# Substitutions in a minibinder against a TonB C-terminal domain protein

The target was a TonB C-terminal domain-containing protein from Sphingomonadales, and the sequence used may represent just one domain. Its binding site comprised an exposed strand, a neighbouring helix and the surrounding loops.

Target sequence: MFFTSLLALAAAQTAPAAAPETLITVSVQKLPAAYKQAPVVRLEFNNTGAVIKCDIEKPSGSPGIDKVACQQAVQVKLDVVDNVAPAPRSAIIAFNTEPAQ

Starting 66-residue minibinder: QRLWIEIQIGKKKYVFGLDPGGSEEDIEKALEYIYKRLEKQVKNKSHIFVIMSILRAYLYEFFFNN

In silico complex, binder last:
Amino acid sequence: MFFTSLLALAAAQTAPAAAPETLITVSVQKLPAAYKQAPVVRLEFNNTGAVIKCDIEKPSGSPGIDKVACQQAVQVKLDVVDNVAPAPRSAIIAFNTEPAQ
Amino acid sequence: QRLWIEIQIGKKKYVFGLDPGGSEEDIEKALEYIYKRLEKQVKNKSHIFVIMSILRAYLYEFFFNN
């Protein structure tokens, strides 16, 4: 029995290069009125896994939140193997409003 | 004003109830309260540091100016 195993890989090959993952999610009752979307930052790392560079890739609509997104993203440290710097990547610092139950 | 903040790092969730008065003193009191609770509940000190840095920036930068 064969089925479409090969085409699943072909469809997925375009996603991993540009798909940011969410590193931190913050849920609060209020956000600034200018906030429209979660910011996406671009991170570069050293060989201990610490962030050494952060740039705004997609702005949130709020310059204050964008500035803070990088300030918080640089606190993130990734696990490393054999002192090899993790590859540069995009990341989401998500801010949500969710009602308390 | 009553506020709550939920921070998720990986699969770990941390939930805080805040009642900041909007002054710097009220913000610092809220941060100290949260730190004391985290110190007792969280074994991973790296998570405590990240959480406190996020909360400080959020309270000072997000609510005051934007």
């Amino acid at each position: 029995m064969f089925f479409t195993s090969l085409l699943a890989l072909a469809a997925a090959q375009t996603a991993p290069a540009a798909a940011p993952e969410t590193l931190i999610t913050v849920s609060v009752q209020k956000l600034p009125a200018a906030y429209k979307q979660a910011p996406v930052v671009r991170l570069e790392f050293n060989n201990t896994g610490a962030v050494i560079k952060c740039d705004i890739e997609k702005p949130s609509g709020s310059p204050g939140i964008d500035k803070v997104a990088c300030q918080q993203a640089v606190q993130v440290k990734l696990d490393v193997v054999d002192n090899v710097a993790p590859a540069p990547r995009s990341a989401i610092i998500a801010f949500n409003t969710e009602p308390a139950q | 004003q009553r506020l709550w903040i939920e921070i998720q790092i990986g699969k770990k969730k941390y939930v805080f109830g805040l009642d900041p008065g909007g002054s710097e003193e009220d913000i610092e009191k809220a941060l100290e309260y949260i730190y004391k609770r985290l110190e007792k509940q969280v074994k991973n000190k790296s998570h405590i540091f990240v959480i406190m840095s996020i909360l400080r920036a959020y309270l000072y930068e997000f609510f005051f100016n934007n």

Every verdict on binding came from a prediction, and the structures too were computed, not measured.

In the starting design, E6 and Q8 on the binder's first strand paired backbone to backbone with target S27 and T25, while the binder's second helix lay against target residues including V68, Q72 and Q75. Each mutant was made from and compared with the template, the best design so far. Residues belong to the binder unless marked as the target's.

## H47Y

The H47Y mutant was expected to be a weaker binder and was dropped. H47, in the second helix, had no stable contact with the target, and the mutant could not be placed reliably, so contacts did not explain the decline.

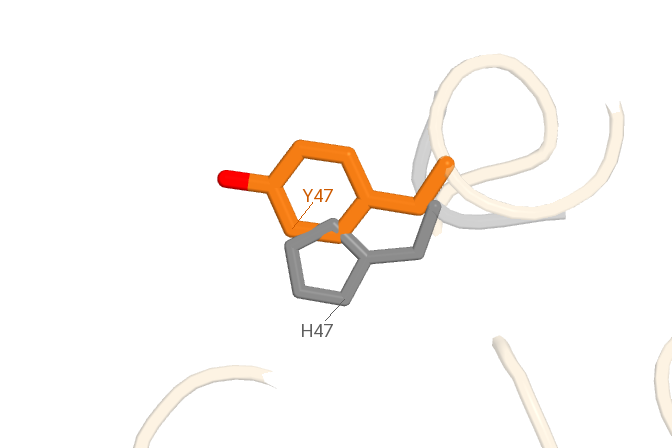
H47Y laid onto the earlier pose, with the old side chain gray and the new one orange; target residues, blue elsewhere, are too distant to be drawn. In every panel, a dashed line is a polar contact in that particular model; the text goes by what most predictions agree on, which may be fewer bonds.

## V50A

V50A gave what was expected to be a far stronger binder, and it became the template. Valine in the second helix had rested on target Q75, whereas alanine only grazed target Q72 and V76. The binder shifted: N44 now hydrogen-bonded to target D79 and the K77 backbone, and S46 met target V76, although W4 left target A100 and I54 stopped packing on target Q72. The smaller side chain probably let the helix settle into a better position.

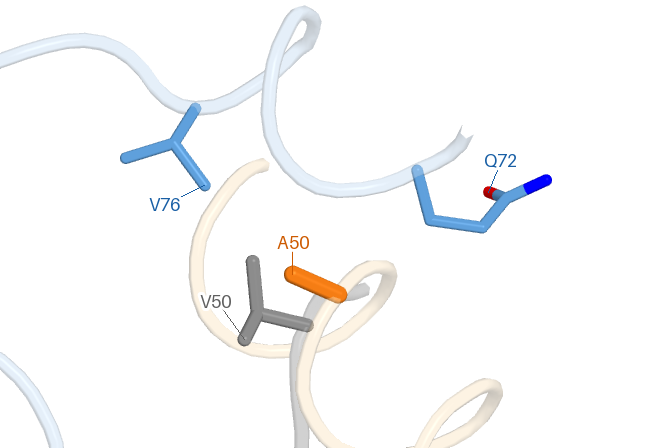
V50A beside target Q72 and V76, with the old binder laid onto the new pose.

## W4L

W4L left predicted binding about the same, and the template stood. This first-strand position kept its backbone hydrogen bond to target Q29 but lost its packing there, suggesting that the large ring contributed little.

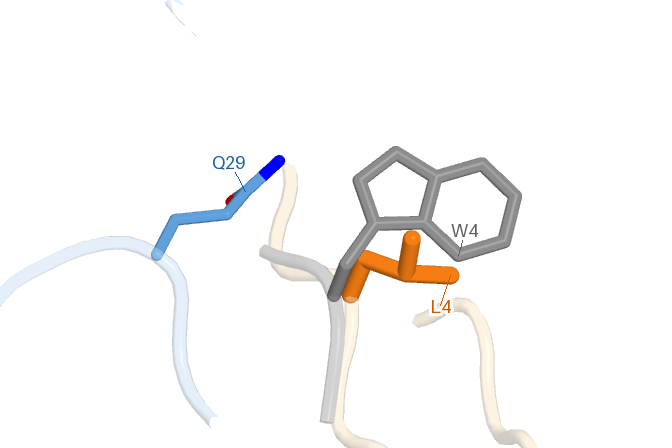
W4L beside target Q29.

## W4I/S46Q/A57S/F62M

With W4I/S46Q/A57S/F62M, a far weaker binder was expected, and none of the substitutions was kept. I4 and M62 preserved their predecessors' contacts, M62 adding target L31, while residue 57 moved from target I65 to V68. Q46 exchanged target V76 and K77 for Q75. Hydrogen bonds from N44 and S46 disappeared, as did that from G10 to target L23. These losses may explain the decline, but no single substitution could be blamed.

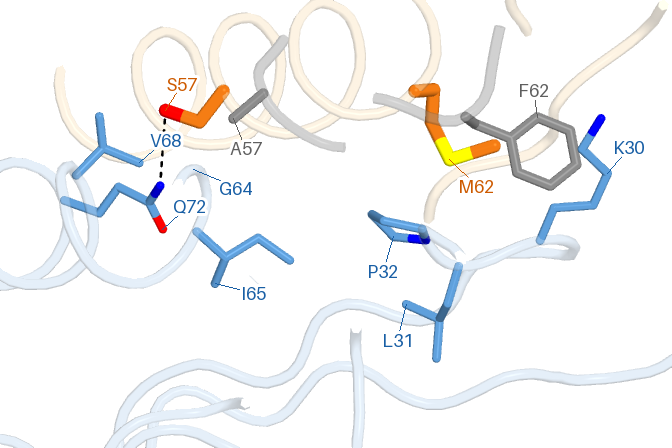
F62M and A57S with target K30, L31, P32, I65 and V68.

## Q8V/N44Y/A50H/F62Y

Q8V/N44Y/A50H/F62Y was expected to bind far more weakly and was discarded. No dependable model of the complex emerged. Histidine may have crowded the space freed at position 50, and tyrosine may have disrupted the N44 bonds to target K77 and D79, but neither was tested alone.

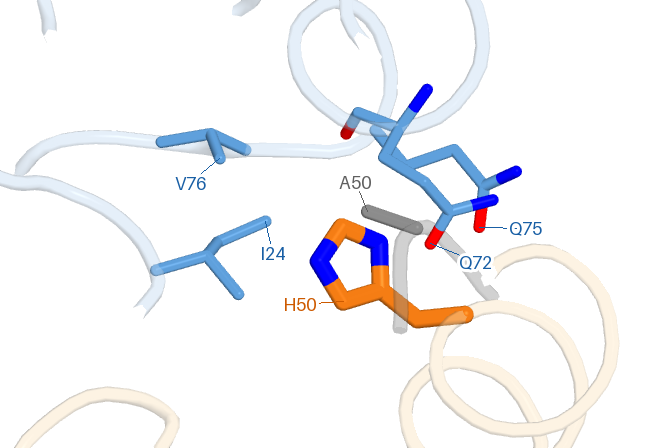
A50H among target I24, Q72, Q75 and V76.

## S46P

S46P made little difference to expected binding and was not adopted. Proline, which cannot donate a hydrogen bond, lost serine's contacts with target V76 and K77, and the N44 and G10 hydrogen bonds went too. New packing by I9 and I54 on the target strand may have compensated. Similar changes had accompanied W4I/S46Q/A57S/F62M, so the lost bonds alone probably did not account for that mutant's decline.

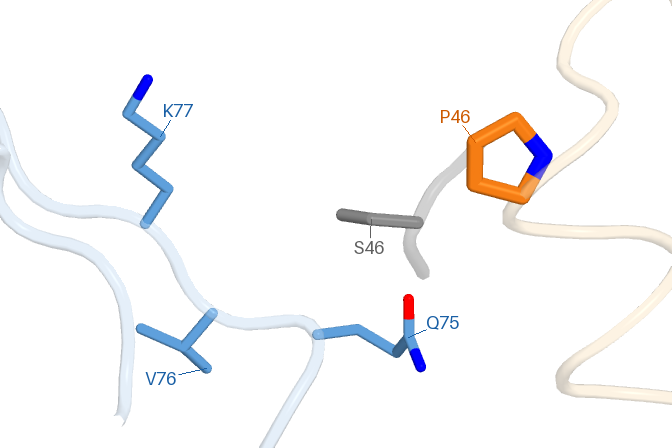
S46P near target Q75, V76 and K77.

## A57Q

The A57Q mutant was expected to be a stronger binder and became the template. Alanine in the second helix had touched only target I65, but glutamine also reached G64 and V68 at the start of the target helix. Nearby, E61 left target A34 and gained hydrogen bonds to target Y35 and the I65 backbone, while H47 lost target L23. The longer side chain plausibly covered surface that alanine could not reach.

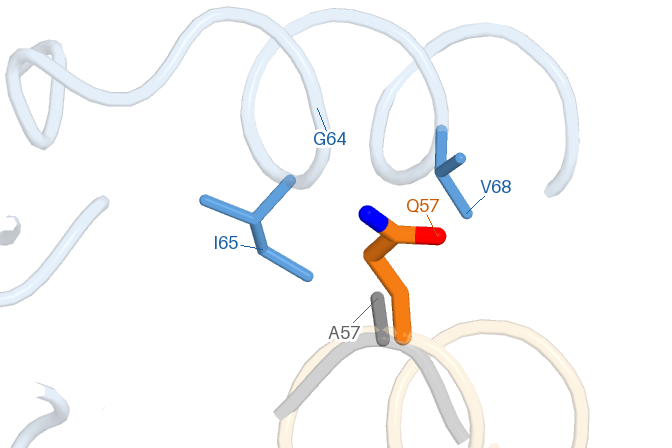
A57Q against target G64, I65 and V68.

## I9Y

A weaker binder was predicted for I9Y, so isoleucine stayed in the first strand. Tyrosine packed against target L23, which isoleucine had only brushed, and H47 also touched that leucine. The added contacts left the decline unexplained.

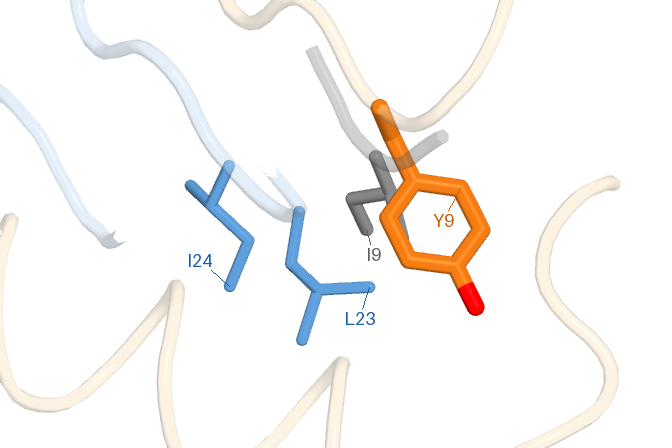
I9Y beside target L23 and I24.

## H47Y

On this template, H47Y was expected to bind about equally well and was not retained. Histidine had hydrogen-bonded to the backbone of target K77; tyrosine instead lay against target L23 and V76, and S46 lost its packing on target K77. Nonpolar contact apparently offset the polar loss.

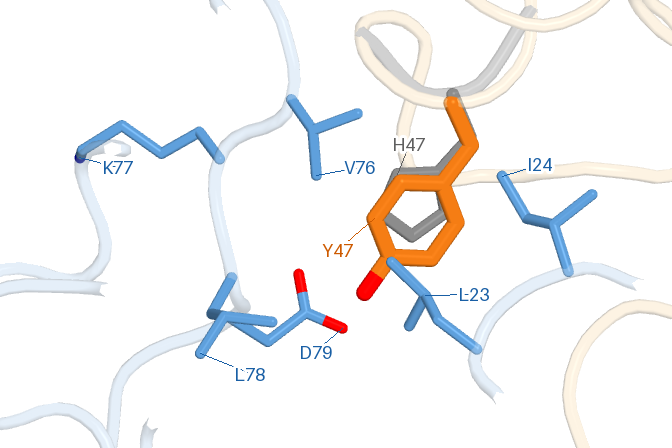
H47Y with target L23, I24 and V76 through D79.

## R2T/E6Q/I54K/L55V

R2T/E6Q/I54K/L55V was expected to be a far weaker binder and was set aside. Its position on the target was uncertain. R2 and L55 had made only marginal contacts, and E6 had paired with target S27 and touched A100. I54 had sat against nonpolar target A69 and F95, where burying a charged lysine would be costly, making I54K a likely but unproven cause.

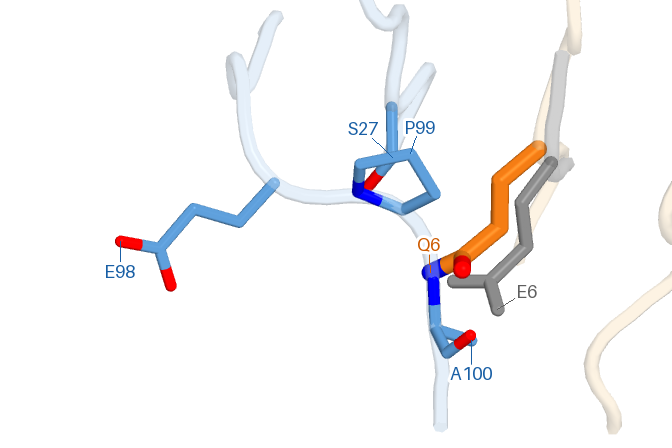
E6Q laid onto the earlier pose, near target S27, E98, P99 and A100.

## W4L/S53G/I54L/E61D

W4L/S53G/I54L/E61D yielded a stronger predicted binder, and all four substitutions entered the template. L4 packed on target Q29 in place of a backbone hydrogen bond. G53 gave up serine's hydrogen bond to target Q72, while L54 reached that residue and kept target A69 and F95. The shorter D61 held on to target P32 and Y35 but lost the bonds to target S62 and I65.

Elsewhere, I9 gained target I24, H47 gained target L23 and I24, and I7 left target V26. Improved nonpolar packing may have outweighed the lost hydrogen bonds, although the credit could not be assigned to one substitution.

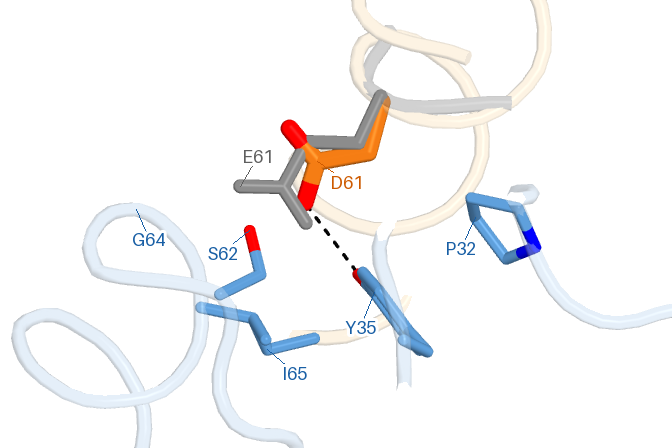
E61D with target P32, Y35, S62, G64 and I65.

## Q1P/G17D/E24P/H47Y

Expected binding was essentially unchanged by Q1P/G17D/E24P/H47Y, which was not carried forward. Positions 1, 17 and 24 had no lasting target contact before or after. Y47 again traded the hydrogen bond to target K77 for packing on target V76, seemingly an even exchange.

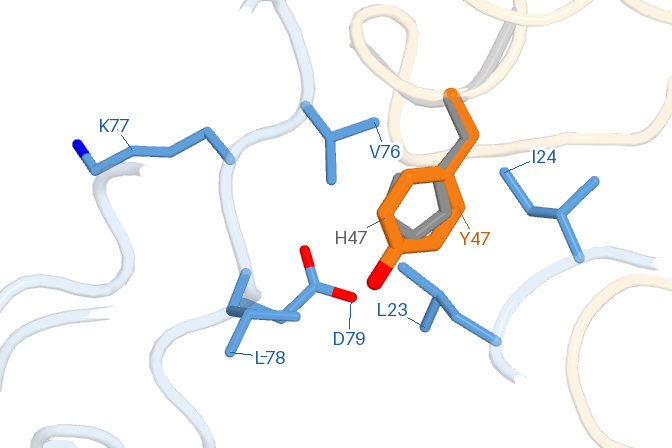
H47Y among target L23, I24, V76 and K77.

## E6D

E6D was expected to be neither a stronger nor a weaker binder, so glutamate remained. Pairing with target S27 survived, as befits a backbone interaction that does not rely on side-chain length.

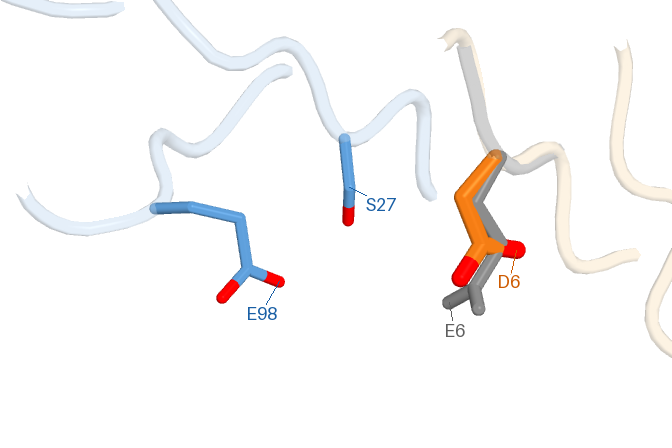
E6D near target S27 and E98.

## Q8H

The Q8H mutant roughly matched the template in predicted binding and did not replace it. Histidine maintained the backbone pairing with target T25, and the loss of I9 packing on target I24 had no evident cost.

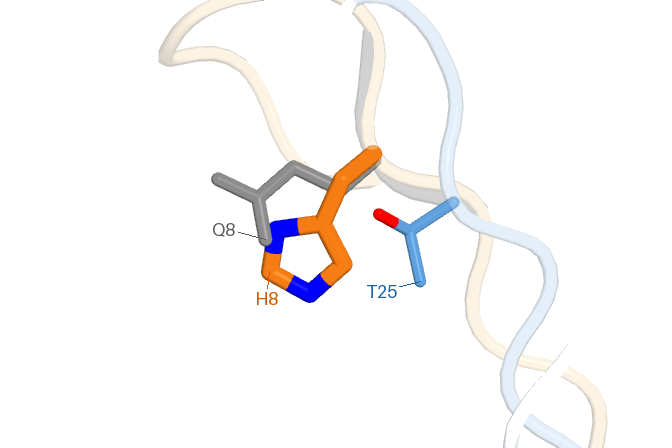
Q8H beside target T25.

## Q1P/F49I/Q57F/F64N

Q1P/F49I/Q57F/F64N was expected to be a weaker binder and was rejected. Positions 1 and 64 stayed out of steady contact, and I49 settled on target Q75. F57 kept target V68 but exchanged target G64 and I65 for Q72, while H47 lost its bond to target K77. The result was consistent with a preference for glutamine at 57, without isolating it.

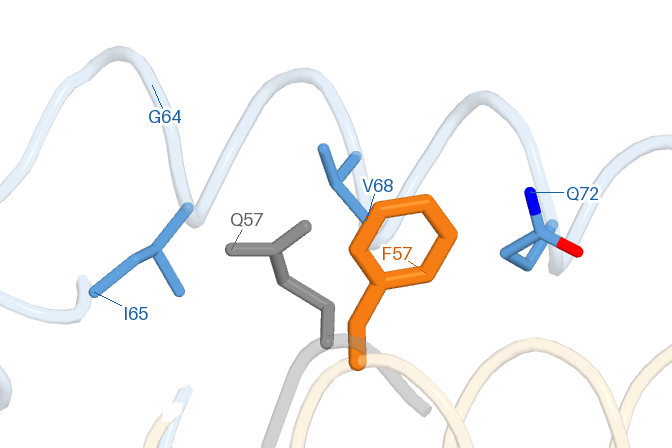
Q57F with target G64, I65, V68 and Q72.

## E6H/Q8E/I51L/F62V

For E6H/Q8E/I51L/F62V, the expectation was a far weaker binder, leaving the template in place. H6 and E8 still paired with the target strand, L51 touched target I24, and V62 touched target K30 and P32. Despite some new packing elsewhere, hydrogen bonds vanished from G10, N44 and H47 to target L23, D79 and K77, respectively. The combination may have disturbed how the binder sat, but the contacts singled out no cause.

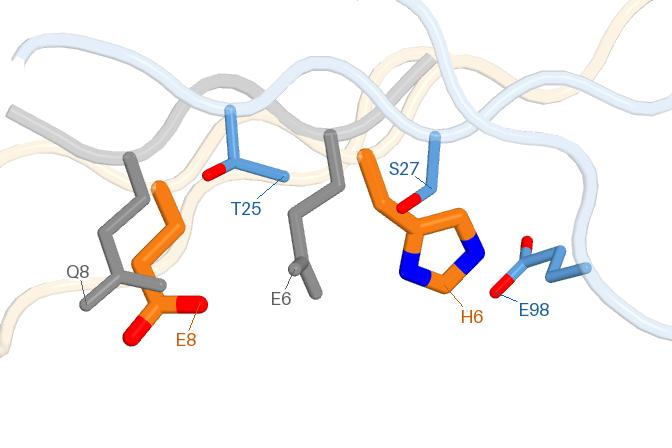
E6H and Q8E with target T25, S27 and E98.

## E6Q

E6Q alone was expected to bind much as the template did and was not kept. The backbone bond to target S27 persisted, suggesting that the negative charge was dispensable.

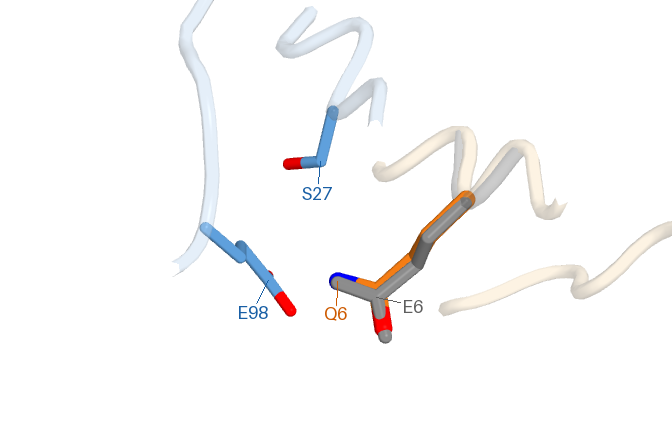
E6Q near target S27 and E98.

## W4L/V50A/S53G/I54L/A57Q/E61D

The best design overall carried these six substitutions. It had a confidently modelled interface and was expected to be a far stronger binder than the starting design.

Final sequence: QRLLIEIQIGKKKYVFGLDPGGSEEDIEKALEYIYKRLEKQVKNKSHIFAIMGLLRQYLYDFFFNN

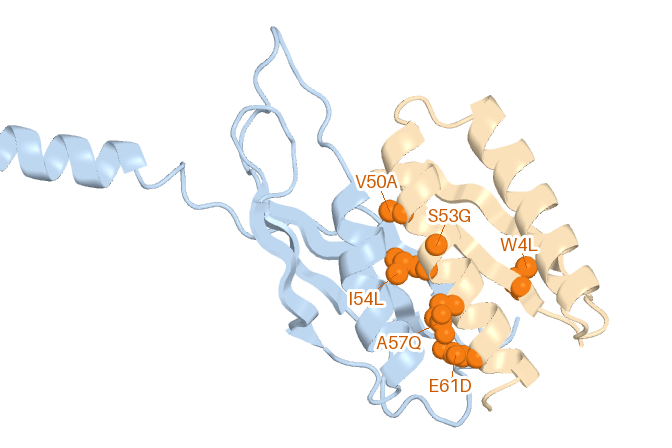
The final complex, with the target pale blue, the binder pale orange and side chains that differ from the start as orange spheres.

The predictions favored a binder that paired a strand with target L23, T25 and S27 through the backbones of G10, Q8 and E6. Single polar replacements at 6 and 8 were tolerated, as was leucine at 4, but tyrosine at 9 was disfavored.

Along the second helix, the clearest preferences were for a small alanine at 50, facing target Q72 and V76, and a longer glutamine at 57, covering target G64, I65 and V68. An aliphatic residue at 54 appeared to suit target A69 and F95, though it was changed only in combinations. At one end of the interface, polar N44, S46 and H47 engaged the target loop around K77, with some room for exchange. At the other, Y58, D61 and F62 gathered around target P32, with D61 bonded to target Y35.

The predictions argued against combinations that put bulk at 50, a charge at 54, serine or phenylalanine at 57, or a replacement for phenylalanine at 62, although the individual cost of each remained unresolved.